Interviewer: The target is a probable nicotinate-nucleotide adenylyltransferase from Verrucomicrobiae: MSMDSARRIALFGGTFDPIHEGHLEIAQRAKDALALDEVRFLPCHTSPHKLGVLSAPPEDRLEMVRLAIADLPWAVADDHDLTCPQPAYSFLTAEEMARRYPGSRLFWLMGADQWRALPRWKEPERLAKAVEFIVFARDGRPEAHLGWRMHFVPGTHPASATALRGMIAGGKAPLWLPPAVADYIARKGLYKP

The starting design is an 89-residue minibinder: GLEDMSAQELRDLLESLQWLLAKRLREDAGDDKPDPDDIFMSGDDSFLESSEFSAEVREAARAAKSMTSDELLDAVAAALDAYREKLRQ

The predicted pose of the binder on its target:
Amino acid sequence: MSMDSARRIALFGGTFDPIHEGHLEIAQRAKDALALDEVRFLPCHTSPHKLGVLSAPPEDRLEMVRLAIADLPWAVADDHDLTCPQPAYSFLTAEEMARRYPGSRLFWLMGADQWRALPRWKEPERLAKAVEFIVFARDGRPEAHLGWRMHFVPGTHPASATALRGMIAGGKAPLWLPPAVADYIARKGLYKP
Amino acid sequence: GLEDMSAQELRDLLESLQWLLAKRLREDAGDDKPDPDDIFMSGDDSFLESSEFSAEVREAARAAKSMTSDELLDAVAAALDAYREKLRQ
């Protein structure tokens, strides 16, 4: 099987608390730039503690991802990081995906700050062996990490999950929130103080 | 004012205001961890003075640096309403 015919799958880990239009834009740009066949959204089990506003439960975050991507045939919600033994380190997830999709080219989607911090992640050499990286940056091509495969995608999006949670908690109309996700948040009473 | 800004200027202002809001909300909480889902957000405030932004956008962002989180929430809501109105035209 030649590398030109190999399936191209990107892994997009995040809290998605909530998923927003910035996440969808990132995934679409990565798909187009690298000719990806699929982007897998992997909600993490534990959300970081935030400003007195409760994080949404994992089940709700997964459902919001499903709602946000419902019309995108190339996007898949994957509950692996929610159902696997914890902690769900990225290198373990990547190695499991390599076992599931033998012969595929796997990519890990991240921002420039994560790329700079990557050497301090758990077992970063194992992650780099399993995947190529797609790095989004607004300020030009990030510095290389020797021996780690990286694809630079320029771009930015103004959406922020932190700002969205703050707006919802403050009773303000949120920005860049997919309508189905906004409806879900309202029905479930998520992000209320 | 917001009425005089183009759709692109309002989008640029919203980026700046949301960055400030997210930063202020973390500061108010005493939280030193960035949100991992804000992967497109700049790591520092230097972009607020980007030469790609109009002078009006940069001035409004500078004025917003002293706002509380509640004031920033109001400012974001107002800029969003203006942006939505521009998109209807």

Where do they meet?

Designer: A binder loop reaches into a pocket lined by the target's Phe12, Thr15, His23 and Ile26. The binder's first and third helices lie along the target's stretch from Thr156 to Trp176. All structures and binding outcomes here are computer predictions, not measurements.

Interviewer: What does the binder substitution p.Lys33Glu do?

Designer: This candidate is predicted to bind more tightly and becomes the running best. The loop lysine has no stable partner, while glutamate grazes the target's Lys50. Reversing the charge near that lysine probably helps.

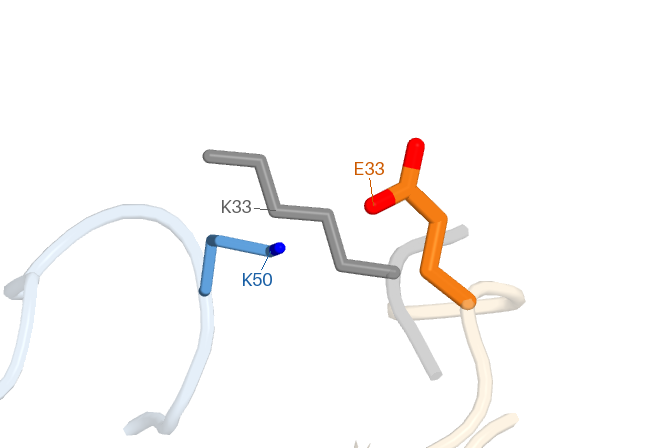
The p.Lys33Glu substitution, old side chain gray and new orange, with the target's Lys50 in blue. Dashes in these pictures mark polar contacts in a single prediction; the text follows the consensus of the predictions, so the two can differ.

Interviewer: And p.Ala77Gln, in the third helix?

Designer: Predicted binding is about the same, so alanine stays. It only brushes the target's Lys172, whereas glutamine hydrogen-bonds to the backbone of target Ala173, without evident benefit.

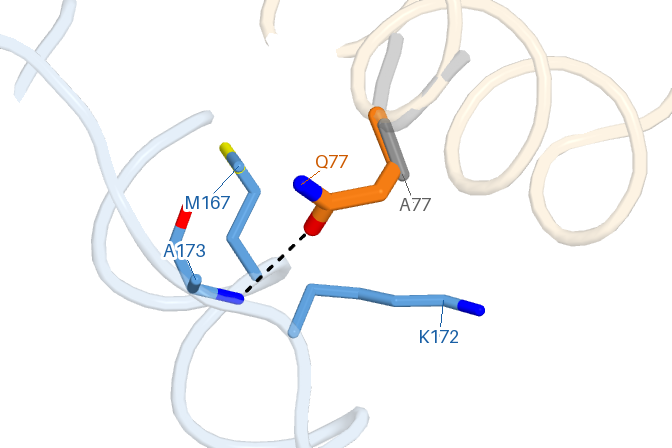
The p.Ala77Gln substitution with target Met167, Lys172 and Ala173.

Interviewer: What about p.Leu73Ile with p.Leu80Gln, on that same helix?

Designer: The pair is predicted to bind far more tightly, and both carry forward. Ile73 keeps leucine's contacts with target Met167 and Lys172 and adds Gly166. Leu80 simply rests against target Leu175; Gln80 touches both Pro174 and Leu175 and hydrogen-bonds to the backbone of Ala173 and Leu175. An amide plausibly suits that exposed backbone, though neither substitution is tested alone.

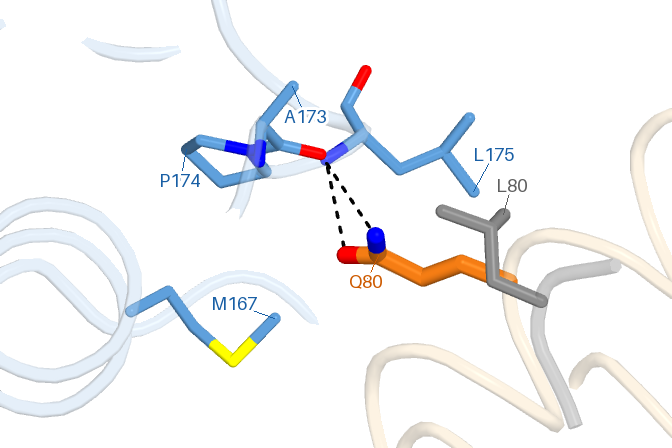
The p.Leu80Gln substitution with target Met167, Ala173, Pro174 and Leu175.

Interviewer: How do p.Arg11Asn and p.Gln18Trp fare in the first helix?

Designer: They give a candidate predicted to bind more weakly, and are dropped. Asn11 loses arginine's contact with target Pro158. Trp18 reaches more hydrophobic target surface, including Leu164 and Met167, but gives up glutamine's hydrogen bond to the Pro158 backbone. The lost contacts or the added bulk could be responsible.

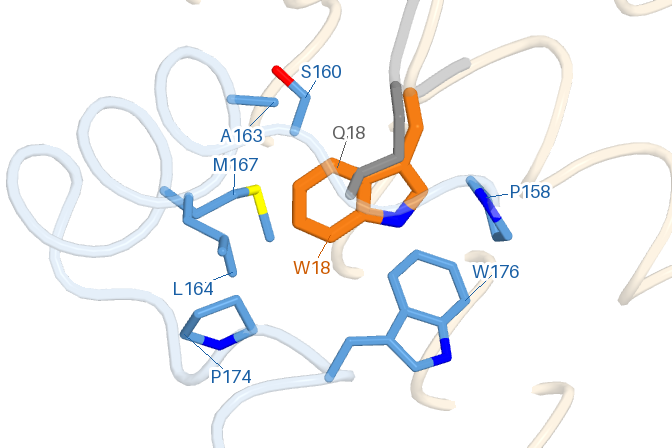
The p.Gln18Trp substitution with target Pro158, Ala163, Leu164, Met167 and Trp176.

Interviewer: And p.Glu15Asn, nearby?

Designer: Modelled binding hardly moves, and glutamate stays. Asparagine loses the salt bridge to target Arg138 but still hydrogen-bonds to Thr156 and touches Pro158, suggesting that the bridge is dispensable.

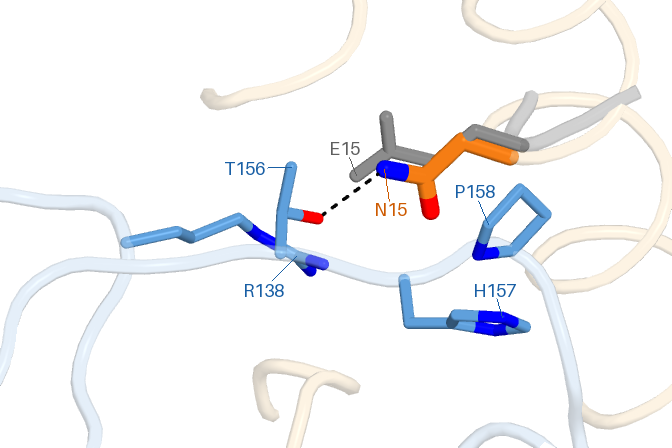
The p.Glu15Asn substitution with target Arg138, Thr156, His157 and Pro158.

Interviewer: What happens with p.Phe40Gly plus p.Gln80Asp?

Designer: The prediction is level with the running best, so neither is kept. In the loop, Phe40 nestles against target Ile26, Phe136 and Gly155 through His157, contacts that glycine largely loses. Asp80 retains a hydrogen bond to the target backbone at Leu175, but not Ala173. The contacts don't explain why these losses cost so little.

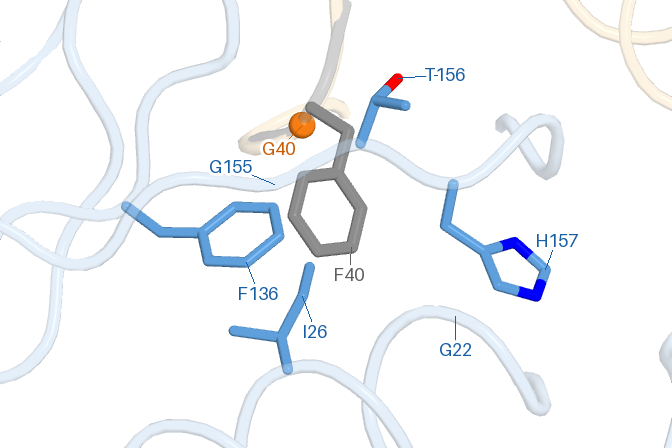
The p.Phe40Gly substitution with target Ile26, Phe136, Gly155, Thr156 and His157.

Interviewer: What of the loop substitutions p.Ser42Thr and p.Phe47Val?

Designer: They leave predicted binding much as it is, and neither is adopted. Position 42 trades a glancing contact with target Asp139 for one with Asp113. Valine leans on target Arg138 as phenylalanine does, so the ring may be unnecessary.

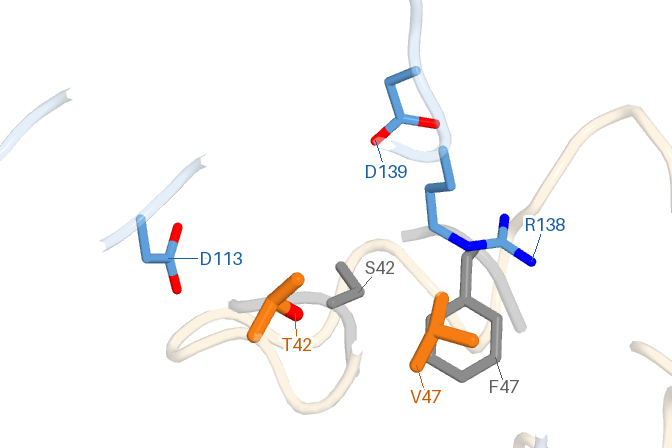
The p.Phe47Val and p.Ser42Thr substitutions with target Asp113, Arg138 and Asp139.

Interviewer: And p.Pro36Leu?

Designer: No real difference is predicted, so the loop keeps its proline. Both side chains skim target Gln114, and leucine adds only a faint contact with Cys44.

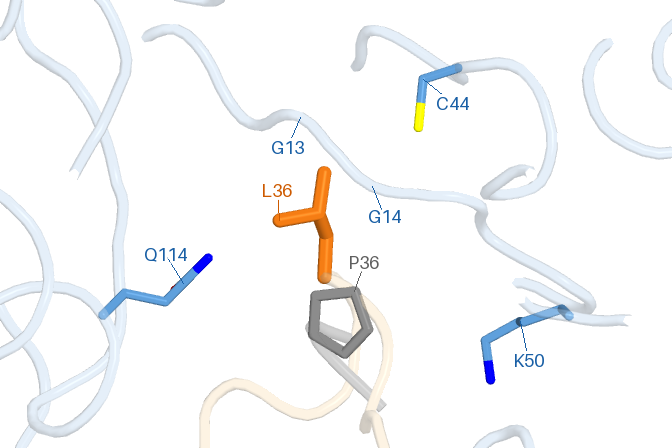
The p.Pro36Leu substitution with target Gly13, Gly14, Cys44, Lys50 and Gln114.

Interviewer: What does p.Phe40Asn do on its own?

Designer: It is predicted to bind about as tightly, and Phe40 remains. The ring's broad packing gives way to light contact with target Thr156, His157 and Pro158. Together with the glycine candidate, this suggests that a well-packed side chain can contribute little overall.

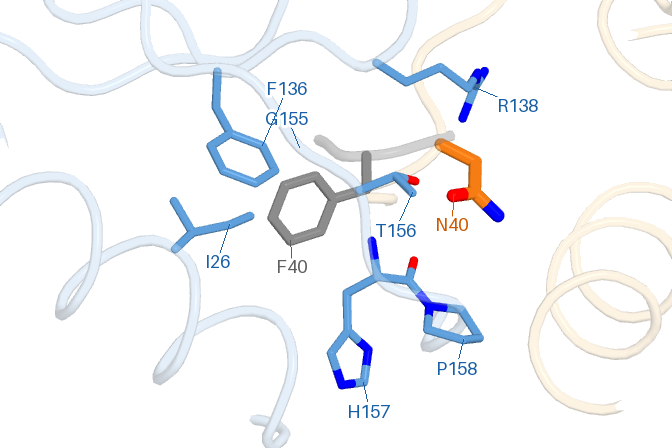
The p.Phe40Asn substitution with target Ile26, Phe136, Thr156, His157 and Pro158.

Interviewer: How about p.Ile73Tyr with p.Tyr83Leu, in the third helix?

Designer: That candidate is predicted to bind far more weakly and is set aside. Tyr73 gains a hydrogen bond to the target's Ala173 backbone but loses isoleucine's fit against Gly166 and Met167. Leu83 loses tyrosine's contact with target Leu175. The binder also shifts, and its first helix loses contacts with target Pro158. Tyrosine may be too bulky at 73, but the two effects can't be separated.

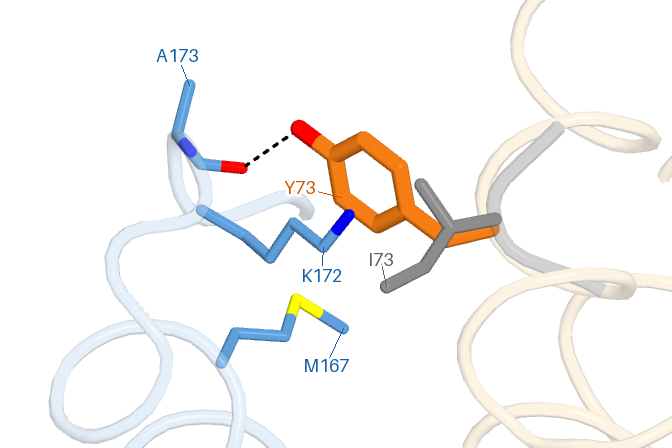
The p.Ile73Tyr substitution, with the old binder overlaid on the new pose, beside target Met167, Lys172 and Ala173.

Interviewer: And p.Leu21Tyr with p.Ile39Pro?

Designer: Weaker binding is predicted, so the running best stands. In the first helix, Tyr21 keeps leucine's contact with target Ala163 but exchanges Met167 for Thr162 and Gly166. In the loop, Ile39 sits among target Phe12, Ile26, Met110 and Gly111, whereas proline meets Gln114 instead. The binder's Asp37 also loses its hydrogen bond to the target's Thr15 backbone. Vacating that hydrophobic pocket is a plausible cause, though tyrosine may contribute.

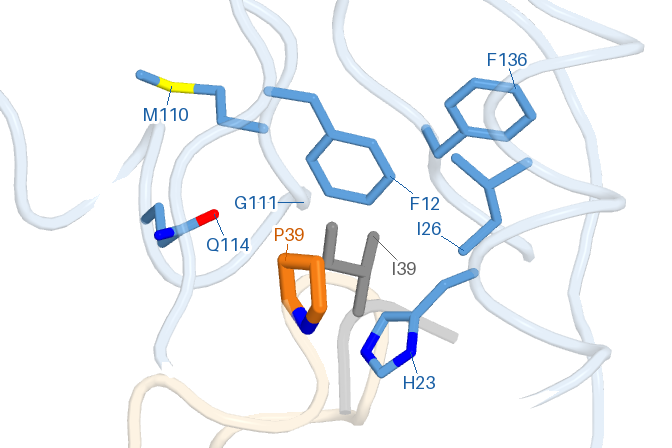
The p.Ile39Pro substitution with target Phe12, Ile26, Met110, Gly111 and Gln114.

Interviewer: What comes of p.Asp74Trp?

Designer: Computed binding is essentially unchanged, and aspartate stays in the third helix. Its salt bridge to target Lys172 is replaced by tryptophan lying against the same lysine, perhaps an even trade.

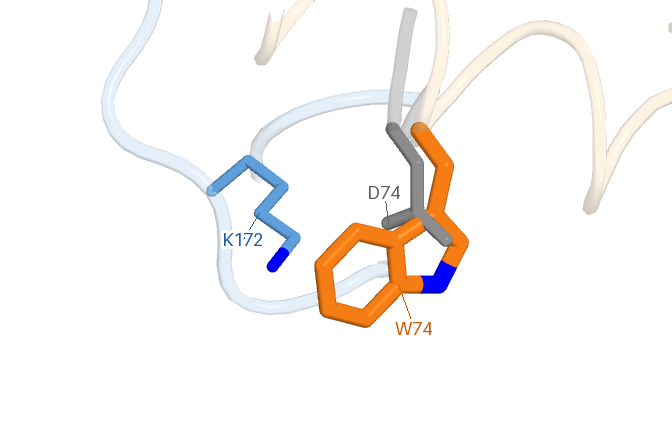
The p.Asp74Trp substitution with target Lys172.

Interviewer: And p.Gln18Thr?

Designer: This one is predicted to bind more tightly, making it the running best. Glutamine hydrogen-bonds to the target's Pro158 backbone and touches Ala163 and Trp176; threonine only grazes Pro158, Ser160 and Ala163. Those contacts don't explain the gain. Elsewhere, binder Ser42 gains a hydrogen bond to target Asp113, so the smaller residue may let the loop settle better.

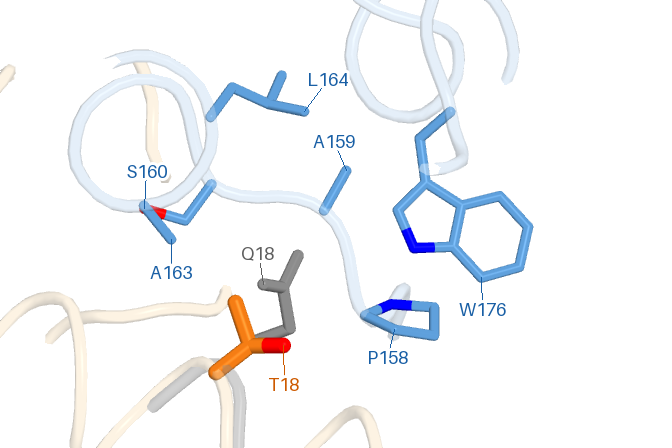
The p.Gln18Thr substitution with target Pro158, Ser160, Ala163 and Trp176.

Interviewer: What about p.Asp38Leu with p.Phe47Gly, both in the loop?

Designer: With these, the binder is predicted to bind more weakly, and neither carries forward. Asp38 hydrogen-bonds to target His20, Ser160 and the Ala161 backbone, which leucine's side chain cannot do. Gly47 loses most of the ring's contact with target Arg138, and binder Asp35 loses its salt bridge to target Arg165. The polar site probably suits leucine poorly, but glycine could also loosen the loop.

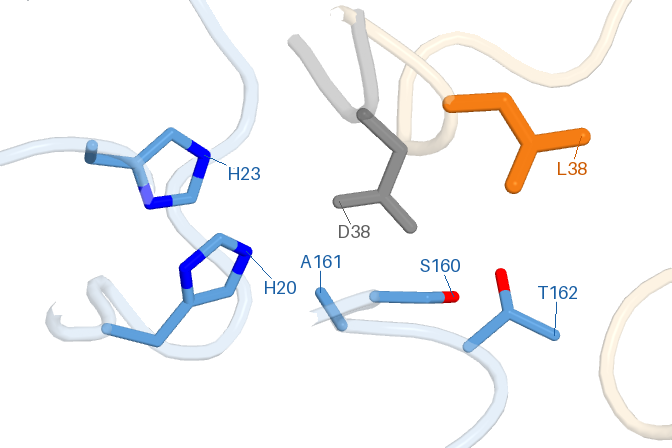
The p.Asp38Leu substitution with target His20, His23, Ser160, Ala161 and Thr162.

Interviewer: And p.Arg26Met with p.Tyr83Phe?

Designer: Binding is expected to be similar, so neither is taken up. In the first helix, either residue at 26 scarcely reaches target Thr162. Phe83 lies against target Leu175 and Trp176 as tyrosine does, suggesting that the hydroxyl matters little.

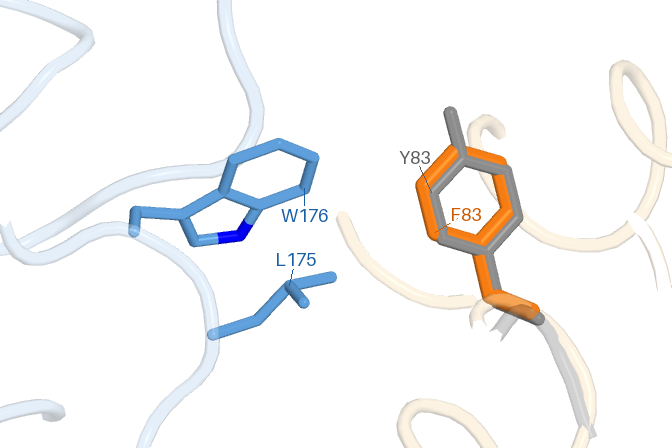
The p.Tyr83Phe substitution with target Leu175 and Trp176.

Interviewer: Which design comes out best overall?

Designer: The one carrying p.Gln18Thr, p.Lys33Glu, p.Leu73Ile and p.Leu80Gln. It is predicted to bind far more tightly than the start, with a confidently modelled interface. Its sequence is: GLEDMSAQELRDLLESLTWLLAKRLREDAGDDEPDPDDIFMSGDDSFLESSEFSAEVREAARAAKSMTSDELIDAVAAAQDAYREKLRQ

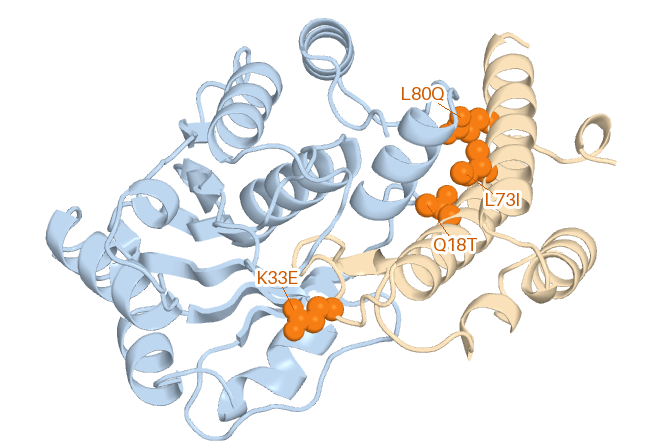
The final complex, target pale blue and binder pale orange, with side chains that differ from the start as orange spheres.

Interviewer: So what does this target want from a binder?

Designer: The predictions favor an acidic binder loop: Glu33 near target Lys50, Asp35 paired with Arg165, Asp37 hydrogen-bonding to Thr15, Phe16 and His23, and Asp38 to His20 and Ser160. Beside them, the binder's Ile39 fills a hydrophobic pocket. Support for Asp35 and Asp37 comes from contacts alone.

On the binder's helices, they favor a small threonine at 18, aliphatic residues at 21 and 73 against target Met167, a hydrogen-bonding side chain at 80 for the backbone around target Leu175, and an aromatic ring at 83. Binder positions 15, 36, 40, 74 and 77 appear tolerant of the substitutions tried.

They lean against large aromatics at 18, 21 and 73, leucine at 38 or 83, and proline at 39, although each of those warnings comes from a paired substitution.